# An antibody Fv against a bacterial HicA toxin

The site on this bacterial HicA family toxin, from a type II toxin-antitoxin system, posed a mixed chemical problem. Its strands set nonpolar side chains among polar and basic ones, while one loop offered adjacent methionines and another a glycine-rich backbone. A binder had to cover the hydrophobic surface while replacing the hydrogen bonds that nearby groups would otherwise make with water.

Target: MYNVIMKRKDVEQKLRKLGWWSGRHGGSHDIWTNGMMTTQVPRHKEINELTAKSILKKARINPPVEDE

Starting Fv: VH: EVQLVESGPALVKPTQTLTLTCSFSGFSVSAKYTKISWIRQPPGKALEWLALIPLKKKSNYITYSSSLKTRLTISKDTSKSQVVLTMTNMDPVDTATYYCARMVLTIKQITRILDLWGRGTLVTVSS VL: QPVLTQPPSASGTPGQRVTISCSGSSSNSDDYGFSWYQQVPGTAPKLLIYGNDKRPSGVPDRFSGSKSATSASLAISGLQSEDEADYYCAADDPNVDGRIVFGGGTKLTVL

Predicted complex (target, then binder):
Amino acid sequence: MYNVIMKRKDVEQKLRKLGWWSGRHGGSHDIWTNGMMTTQVPRHKEINELTAKSILKKARINPPVEDE
Amino acid sequence: EVQLVESGPALVKPTQTLTLTCSFSGFSVSAKYTKISWIRQPPGKALEWLALIPLKKKSNYITYSSSLKTRLTISKDTSKSQVVLTMTNMDPVDTATYYCARMVLTIKQITRILDLWGRGTLVTVSS
Amino acid sequence: QPVLTQPPSASGTPGQRVTISCSGSSSNSDDYGFSWYQQVPGTAPKLLIYGNDKRPSGVPDRFSGSKSATSASLAISGLQSEDEADYYCAADDPNVDGRIVFGGGTKLTVL
């Protein structure tokens, strides 16, 4: 049994498709937002699949607030 | 001009429910991500964050202090430009100056900050 | 809940430089956006520094902020008597949406 990974840029592309954007580098993570909340993306080229799925689930459940 | 004004009772008896109103104006220039937050400060003590509510009508992303969340309710009436905080079961330890403040998300830093504060209202909880 | 630790007091004489520290309690603090608030006695807090080191319009450049790992620092150069106030660090934890955590505050006395 082996660890499954996702490439960070694939996670980032999926976040953009979900309407999230990046704006800040933290100490250990890049900080992404939908304008109301934030999520942290590890800075490594490859991200553990469970971590990536958790990030993307949060983004899918929480779409950006529509501009009125 | 952007303004925030707190209003509510100066004196509350123990066990009663406190209701505070934050009246605001001038947010038409703000991004859709503006929130109102409540912060309190017991006399001579540190600031304590309580709750936040987004001003945008369709947003219902509300967050409470984890230690106080069972006692707090925050709501908004955008037609009156008001945010209301209620806090149940008041106790003398809840004596504090209560502030409302504007919370904004800085675009480049992706950081939430309290860039404008009301003058505060002192609430004393005493028999 | 994260804790931000500040010294309870600090002092300096006019013209000198004073620093006020703010230590985050967790390794997650390295991702924080730090801010600083000045509170002159009897008044509401005022935003002094945001995003670790940015000054809002109207804040003199003798106030500066910095961050190293999990800690933040406020520096006040050219100390003036009107700088006598309470100073609060605060952190925006990107892992917990919307919550701002305040430090315990530092009372600055100008001698």

Residues were numbered sequentially along each chain shown. Those of the antibody are marked HC (heavy chain) or LC (light chain), and unmarked ones belong to the target. All structures and outcomes came from computation, and none was measured experimentally. Each trial made one or more swaps in the template, the best design so far, and only improvements were carried forward.

## The light-chain loops and the adjoining heavy-chain surface

The first trial swapped LC Asp97 to Arg. The aspartate had rested on Met37, hydrogen-bonded to the backbone and side chain of Thr38, and formed a salt bridge with Lys58. There was reason to expect far weaker binding. No reliable pose emerged, but a long cation probably suited neither the space nor the nearby lysine.

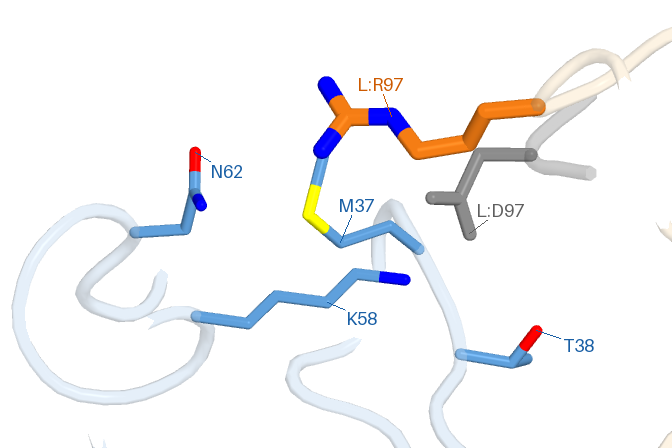
LC Asp97 to Arg is laid onto the template's pose, with the old side chain gray, the new one orange, and target Met37, Thr38, Lys58 and Asn62 blue. These views use one predicted model apiece and draw its polar contacts as dashes; a bond that most other predictions lack is treated as absent in the text.

The second trial swapped HC Lys108, which only grazed Gly23 and Arg24, to Pro. By the model's reckoning, the variant bound about as well as the template. Proline lay against Arg24 and made a backbone hydrogen bond with it, but HC Ile110 lost its packing there, perhaps cancelling the gain.

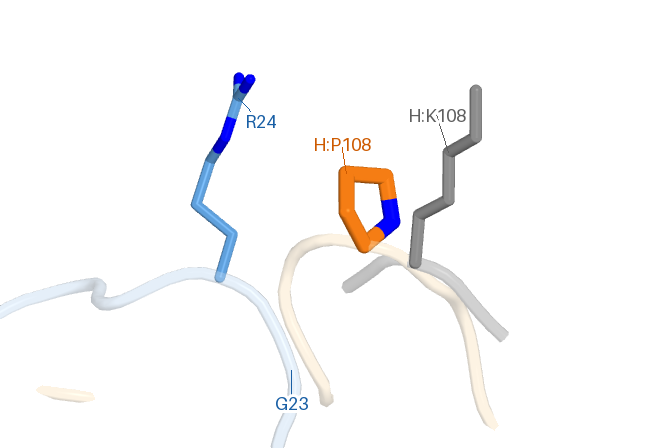
HC Lys108 to Pro is shown beside target Gly23 and Arg24.

HC Lys35 to Tyr was then paired with LC Asp30 to Glu. The lysine had touched Met36 and bonded to its backbone, while the aspartate engaged Gly27 and Ser28. With these swaps, the modelled complex stayed about as stable. Tyrosine reproduced the lysine's contacts, and glutamate held Gly27, leaving LC Asp31 to take up the Ser28 bond.

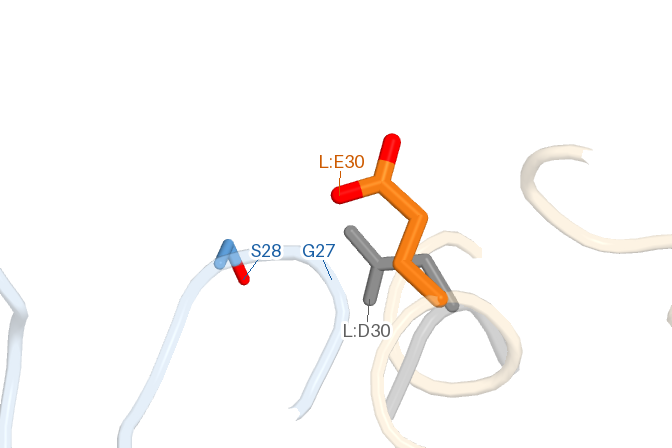
LC Asp30 to Glu is shown with target Gly27 and Ser28.

LC Asp97 to Gly removed the side chain that met Met37, Thr38 and Lys58. The predicted effect was unfavorable. The variant could not be placed confidently, though lost contacts and a more flexible loop were plausible causes.

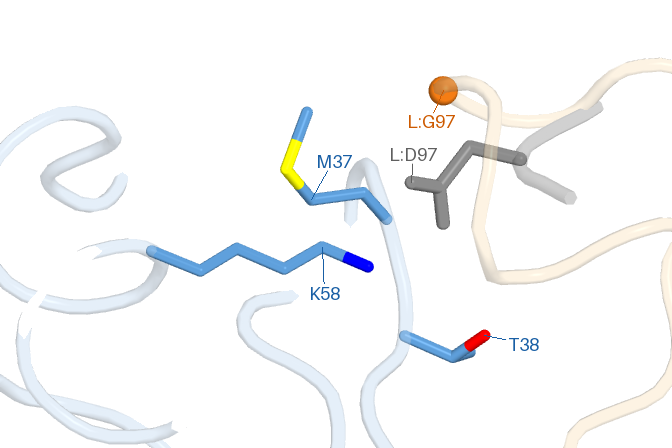
LC Asp97 to Gly appears with target Met37, Thr38 and Lys58.

The fifth trial combined HC Thr111 to Met with HC Arg112 to Lys. The threonine had brushed Arg24, and the arginine only just reached Met36, Met37 and Thr38. Incorporating both was expected to leave affinity much the same. Methionine remained peripheral and lysine found no lasting partner, so there was apparently little to gain or lose.

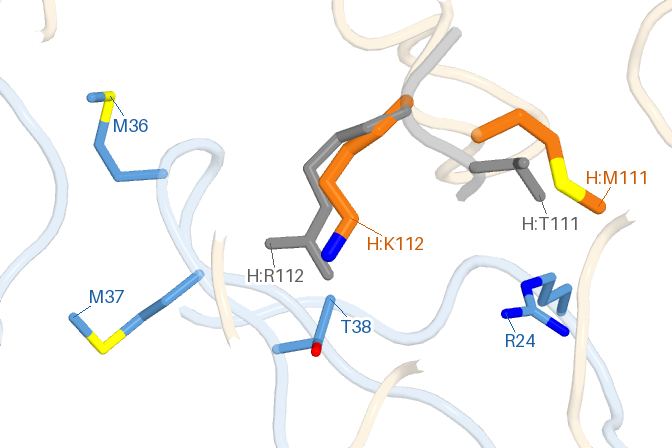
HC Thr111 to Met and HC Arg112 to Lys appear with target Arg24, Met36, Met37 and Thr38.

LC Asp31 to Ser was next joined to LC Asp97 to Gly. LC Asp31 had hydrogen-bonded to the backbone of Gly27, Ser28 and His29 and to the side chains of His29 and Gln40, while LC Asp97 held Thr38. Weaker binding was to be expected. No dependable pose was found, and since the glycine swap had hurt on its own, the serine's share was unknown.

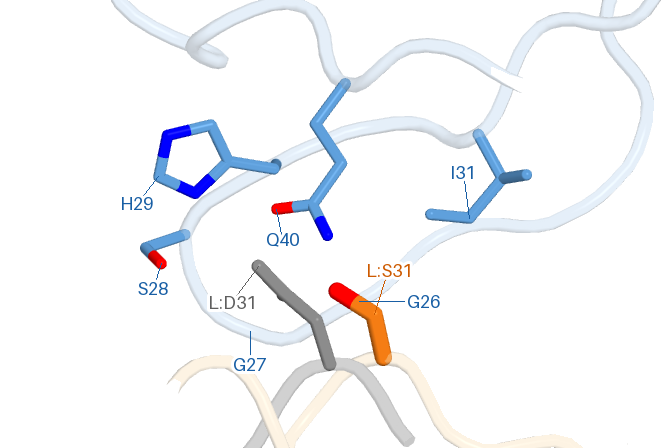
LC Asp31 to Ser is shown against target Gly26 through His29, Ile31 and Gln40.

The seventh trial swapped LC Asp30, the partner of Gly27 and Ser28, to Ser. The model judged this variant about as good a binder as the template. Serine gave up those contacts, while LC Tyr32 met Ile31 and Thr38 in place of LC Pro94, a rearrangement that may have compensated.

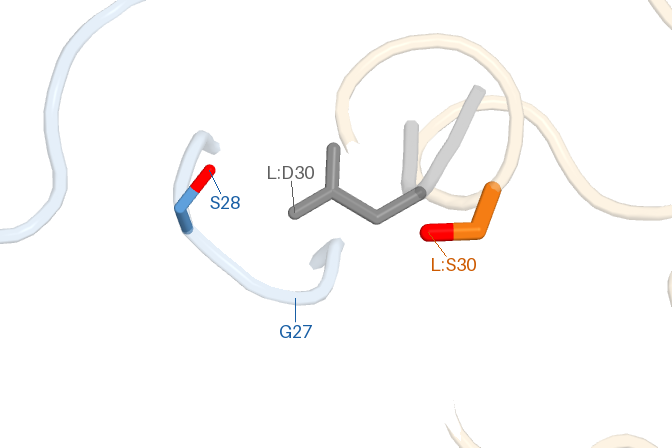
LC Asp30 to Ser appears beside target Gly27 and Ser28.

LC Asp31 to Arg and LC Asp97 to Ser together replaced the carboxylates facing the glycine-rich loop and Thr38, respectively. Owing to the pair, the complex was predicted to weaken. The pose was uncertain and neither swap was isolated, although arginine could hardly have accepted hydrogen bonds as aspartate did.

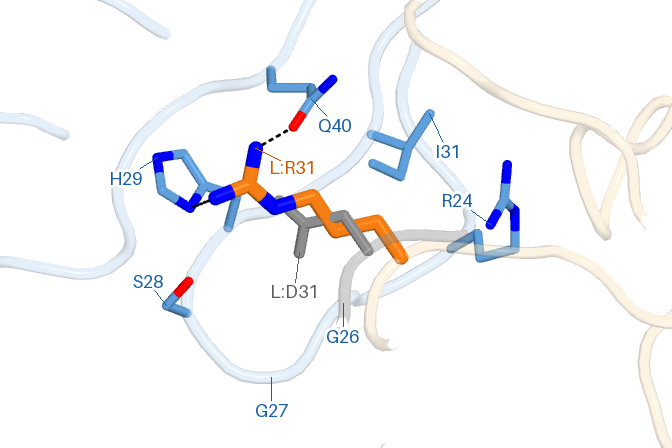
LC Asp31 to Arg is shown with target Arg24, Gly26 through His29, and Gln40.

The ninth trial swapped HC Ile110 to Val and LC Asp97 to Asn. The isoleucine had covered Gly23, Arg24, Ile31 and Thr33, and the aspartate Met37, Thr38 and Lys58. The computed effect was essentially neutral. Valine lost Ile31, while asparagine kept the Met37 and Thr38 contacts without the salt bridge. Set against Arg, Gly and Ser, this suggested that aspartate's shape and polarity mattered more at LC 97 than its charge.

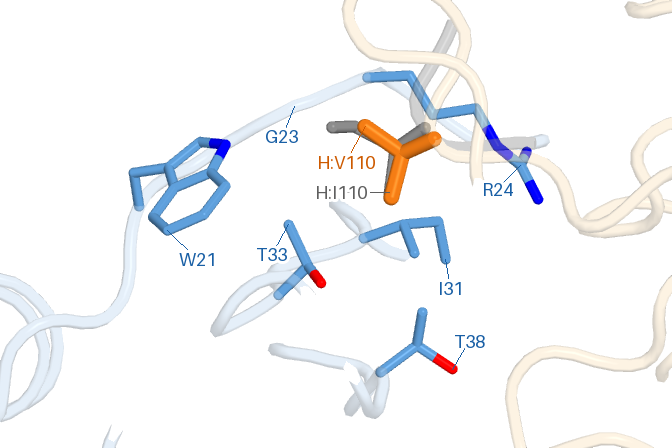
HC Ile110 to Val appears over target Gly23, Arg24, Ile31 and Thr33.

## The methionine loop and its neighbouring strands

HC Pro54, which lay against Met36, was swapped to Gly, and LC Asn28, which had no stable contact, to Leu. Incorporating the two was not predicted to alter affinity appreciably. Glycine nearly let go of Met36 and leucine remained unengaged, but new light-chain bonds to Ser28 and Gln40 may have offset the loss.

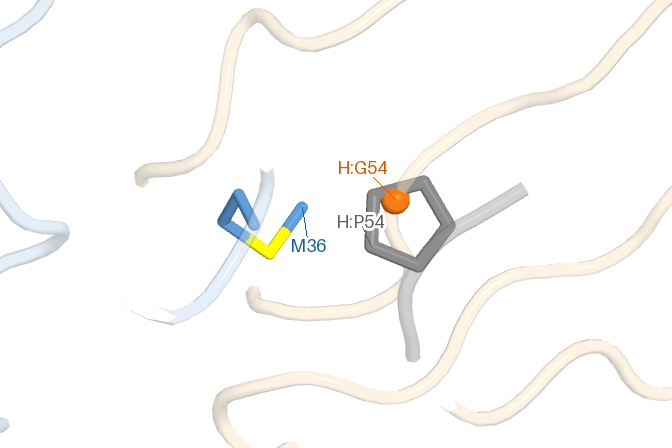
HC Pro54 to Gly is shown beside target Met36.

The eleventh trial swapped HC Arg112 to Phe and LC Gly33 to Ala. The arginine had skimmed Met36 through Thr38, and the glycine Arg24. There was reason to expect stronger binding, and the variant became the template. Phenylalanine settled on Met36 and Met37, and alanine on Arg24. Aromatic rings pair well with methionine, which could explain the contrast with lysine at HC 112, but either swap might have supplied the gain.

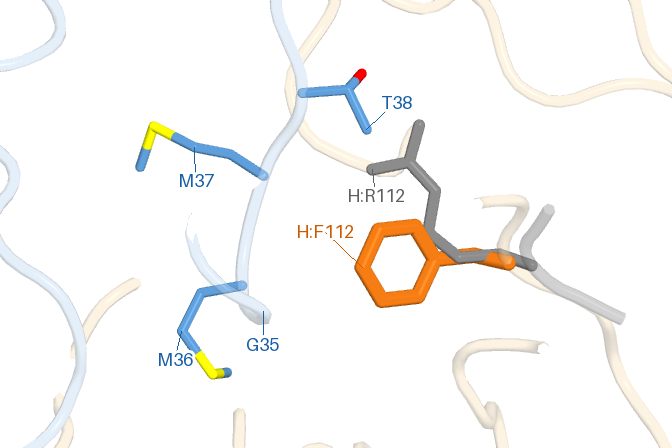
HC Arg112 to Phe appears with target Gly35 through Thr38.

HC Tyr33 to Phe was then tried with HC Leu105 to Trp. Both old residues had touched Gly35, and the tyrosine also Trp21. By the model's reckoning, the variant was a weaker binder than the template. Phenylalanine preserved the ring's contacts, whereas tryptophan shifted to Thr33 and Thr38. Its bulk may have fitted poorly, though the missing hydroxyl could also have mattered.

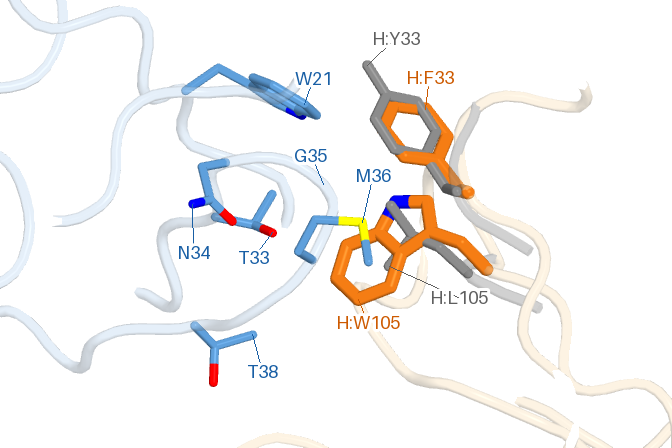
HC Tyr33 to Phe and HC Leu105 to Trp are shown with target Trp21, Thr33, Gly35 and Thr38.

The thirteenth trial swapped HC Tyr33 to His, LC Asp31 to Leu and LC Pro94 to Gln. The tyrosine had met Trp21 and Gly35, the aspartate the glycine-rich loop, and the proline Ile31, Thr38 and Gln40. Owing to these swaps, the modelled complex weakened. Histidine kept its partners and bonded to the Gly35 backbone, but glutamine made only a backbone bond to Gln40. Leucine touched the loop without hydrogen-bonding to it, a likely cost that the trial did not isolate.

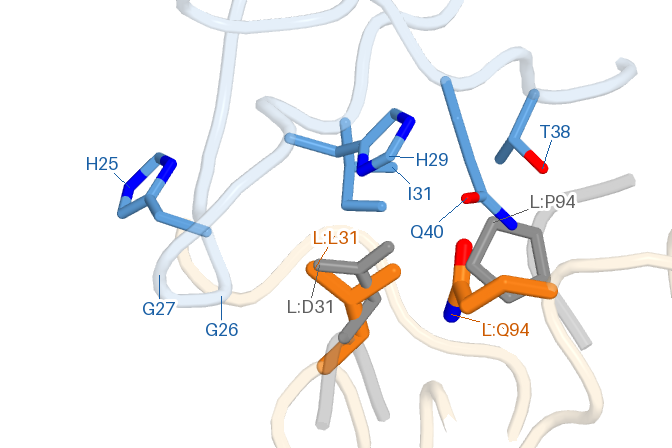
LC Asp31 to Leu and LC Pro94 to Gln appear with target His25, Gly26, His29, Ile31 and Gln40.

HC Ile110, then resting on Gly23, Arg24 and Thr33, was swapped to Leu, and LC Asn95, bonded to Gln40, to Asp. The prediction was unfavorable. Leucine additionally reached Ser22, but the new aspartate disengaged and LC Pro94 lost Ile31 and Thr38. Either the loosened light-chain loop or leucine's different branching may have been responsible.

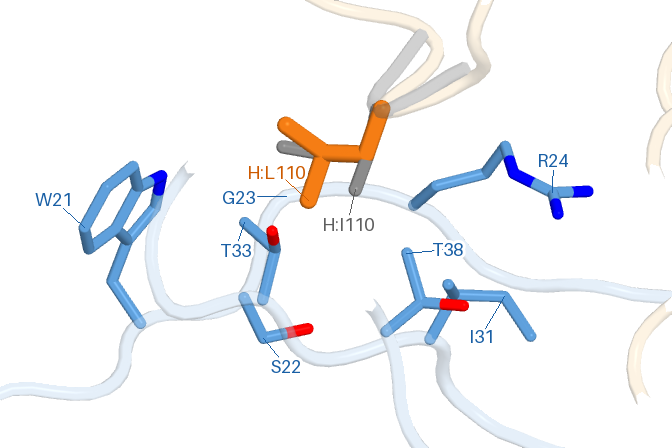
HC Ile110 to Leu is shown over target Trp21 through Arg24, Ile31 and Thr33.

The fifteenth trial swapped HC Lys35, which touched Met36 and bonded to its backbone, to Gln. Incorporating glutamine was predicted to boost affinity, and it was carried forward. Both contacts survived, and HC Phe112 reached Gly35. A neutral donor probably cost less to bury beside methionine. Since tyrosine had brought no gain in an earlier pair, compactness may also have counted.

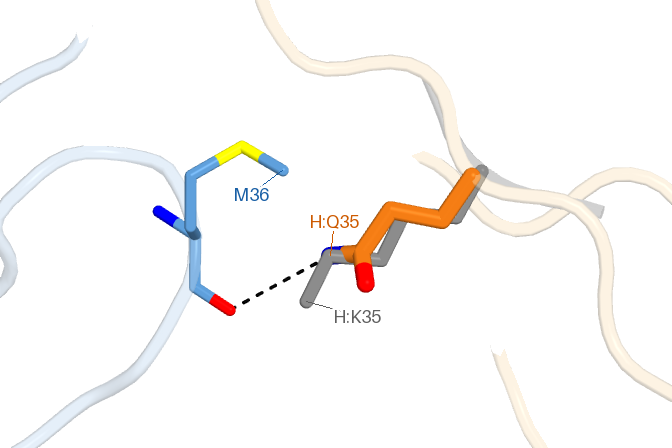
HC Lys35 to Gln appears beside target Met36.

## The heavy-chain loops and the acidic tail

The sixteenth trial swapped HC Pro54 to Asp, HC Gln109 to Leu and HC Ile110 to Val. The proline had touched Met36, the other two had bonded to Arg24 through their backbones, and the isoleucine also covered Gly23, Arg24 and Thr33. Stronger binding was to be expected, and all three swaps entered the template. Aspartate stayed on Met36, both backbone bonds persisted, and valine traded packing on Arg24 for Ile31. The backbones of HC Lys57 and HC Lys58 also bonded to Asp67 in the target's tail. This adjustment may have helped, but no single swap could be credited.

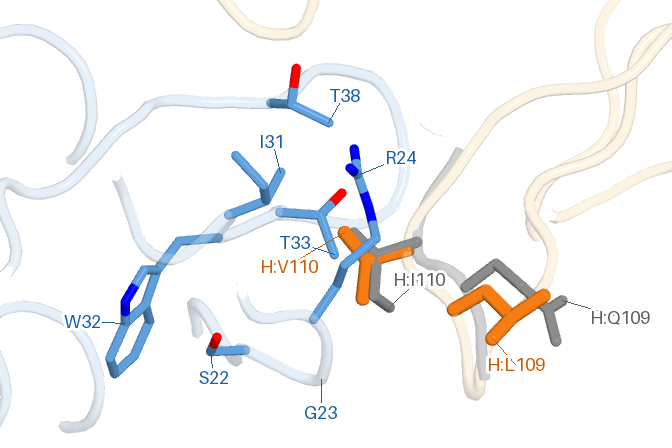
HC Gln109 to Leu and HC Ile110 to Val are shown with target Gly23, Arg24, Ile31 and Thr33.

HC Asn60, which lacked a steady partner, was swapped to Gln, and HC Ile107, at the edge of Trp21, to Arg. The model rated the variant a weaker binder than the template. Glutamine stayed free and arginine lay against Trp21, while the backbone bonds to Asp67 gave way to other tail contacts. This exchange did not clearly explain the decline.

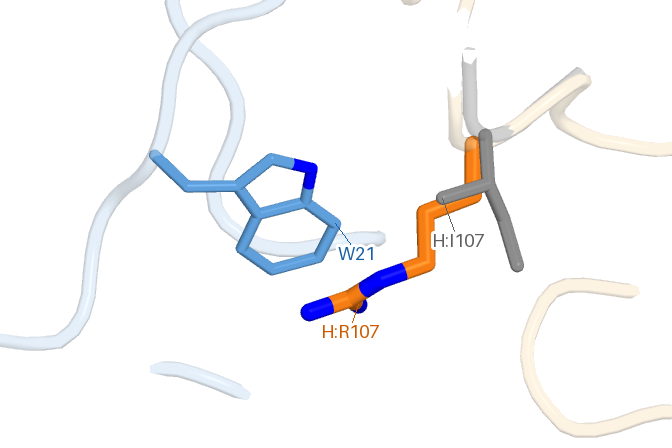
HC Ile107 to Arg appears beside target Trp21.

## The interface as a whole

The best design came from the sixteenth trial and was predicted to bind far better than the starting Fv, with a confidently modelled interface. It carried HC Lys35 to Gln, HC Pro54 to Asp, HC Gln109 to Leu, HC Ile110 to Val, HC Arg112 to Phe and LC Gly33 to Ala.

Final Fv: VH: EVQLVESGPALVKPTQTLTLTCSFSGFSVSAKYTQISWIRQPPGKALEWLALIDLKKKSNYITYSSSLKTRLTISKDTSKSQVVLTMTNMDPVDTATYYCARMVLTIKLVTFILDLWGRGTLVTVSS VL: QPVLTQPPSASGTPGQRVTISCSGSSSNSDDYAFSWYQQVPGTAPKLLIYGNDKRPSGVPDRFSGSKSATSASLAISGLQSEDEADYYCAADDPNVDGRIVFGGGTKLTVL

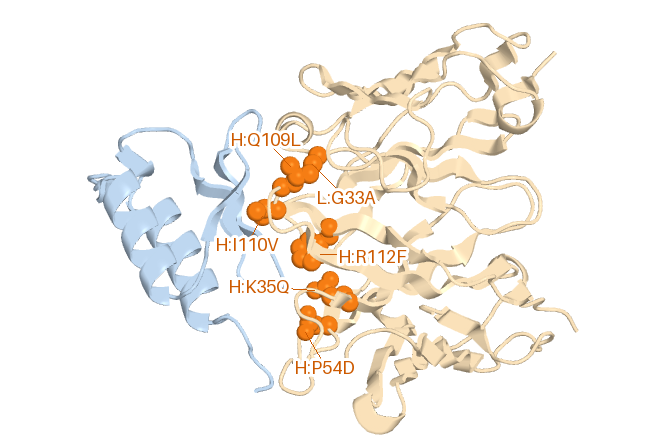
The final complex shows the target in pale blue and the binder in pale orange, with side chains that differ from the start as orange spheres.

On the light chain, the predictions favored short hydrogen-bond acceptors: aspartate at LC 31 against the glycine-rich loop, and aspartate or asparagine at LC 97 beside Met37 and Thr38. LC 30 was more tolerant. Around Met36 they favored a compact, neutral donor at HC 35, the only gain traced to a single swap. Phenylalanine at HC 112 with alanine at LC 33, and valine at HC 110 with HC Asp54 and HC Leu109, were favored as sets. HC Tyr33 and HC Leu105 covered Gly35, while the backbone of HC 109 and HC 110 held Arg24.

The predictions argued against glycine and especially arginine at LC 97. Less certainly, because the swaps came in groups, they also disfavored replacing LC Asp31 or HC Tyr33, enlarging HC Leu105, placing arginine at HC 107, and disturbing LC Pro94 or LC Asn95 beside Gln40.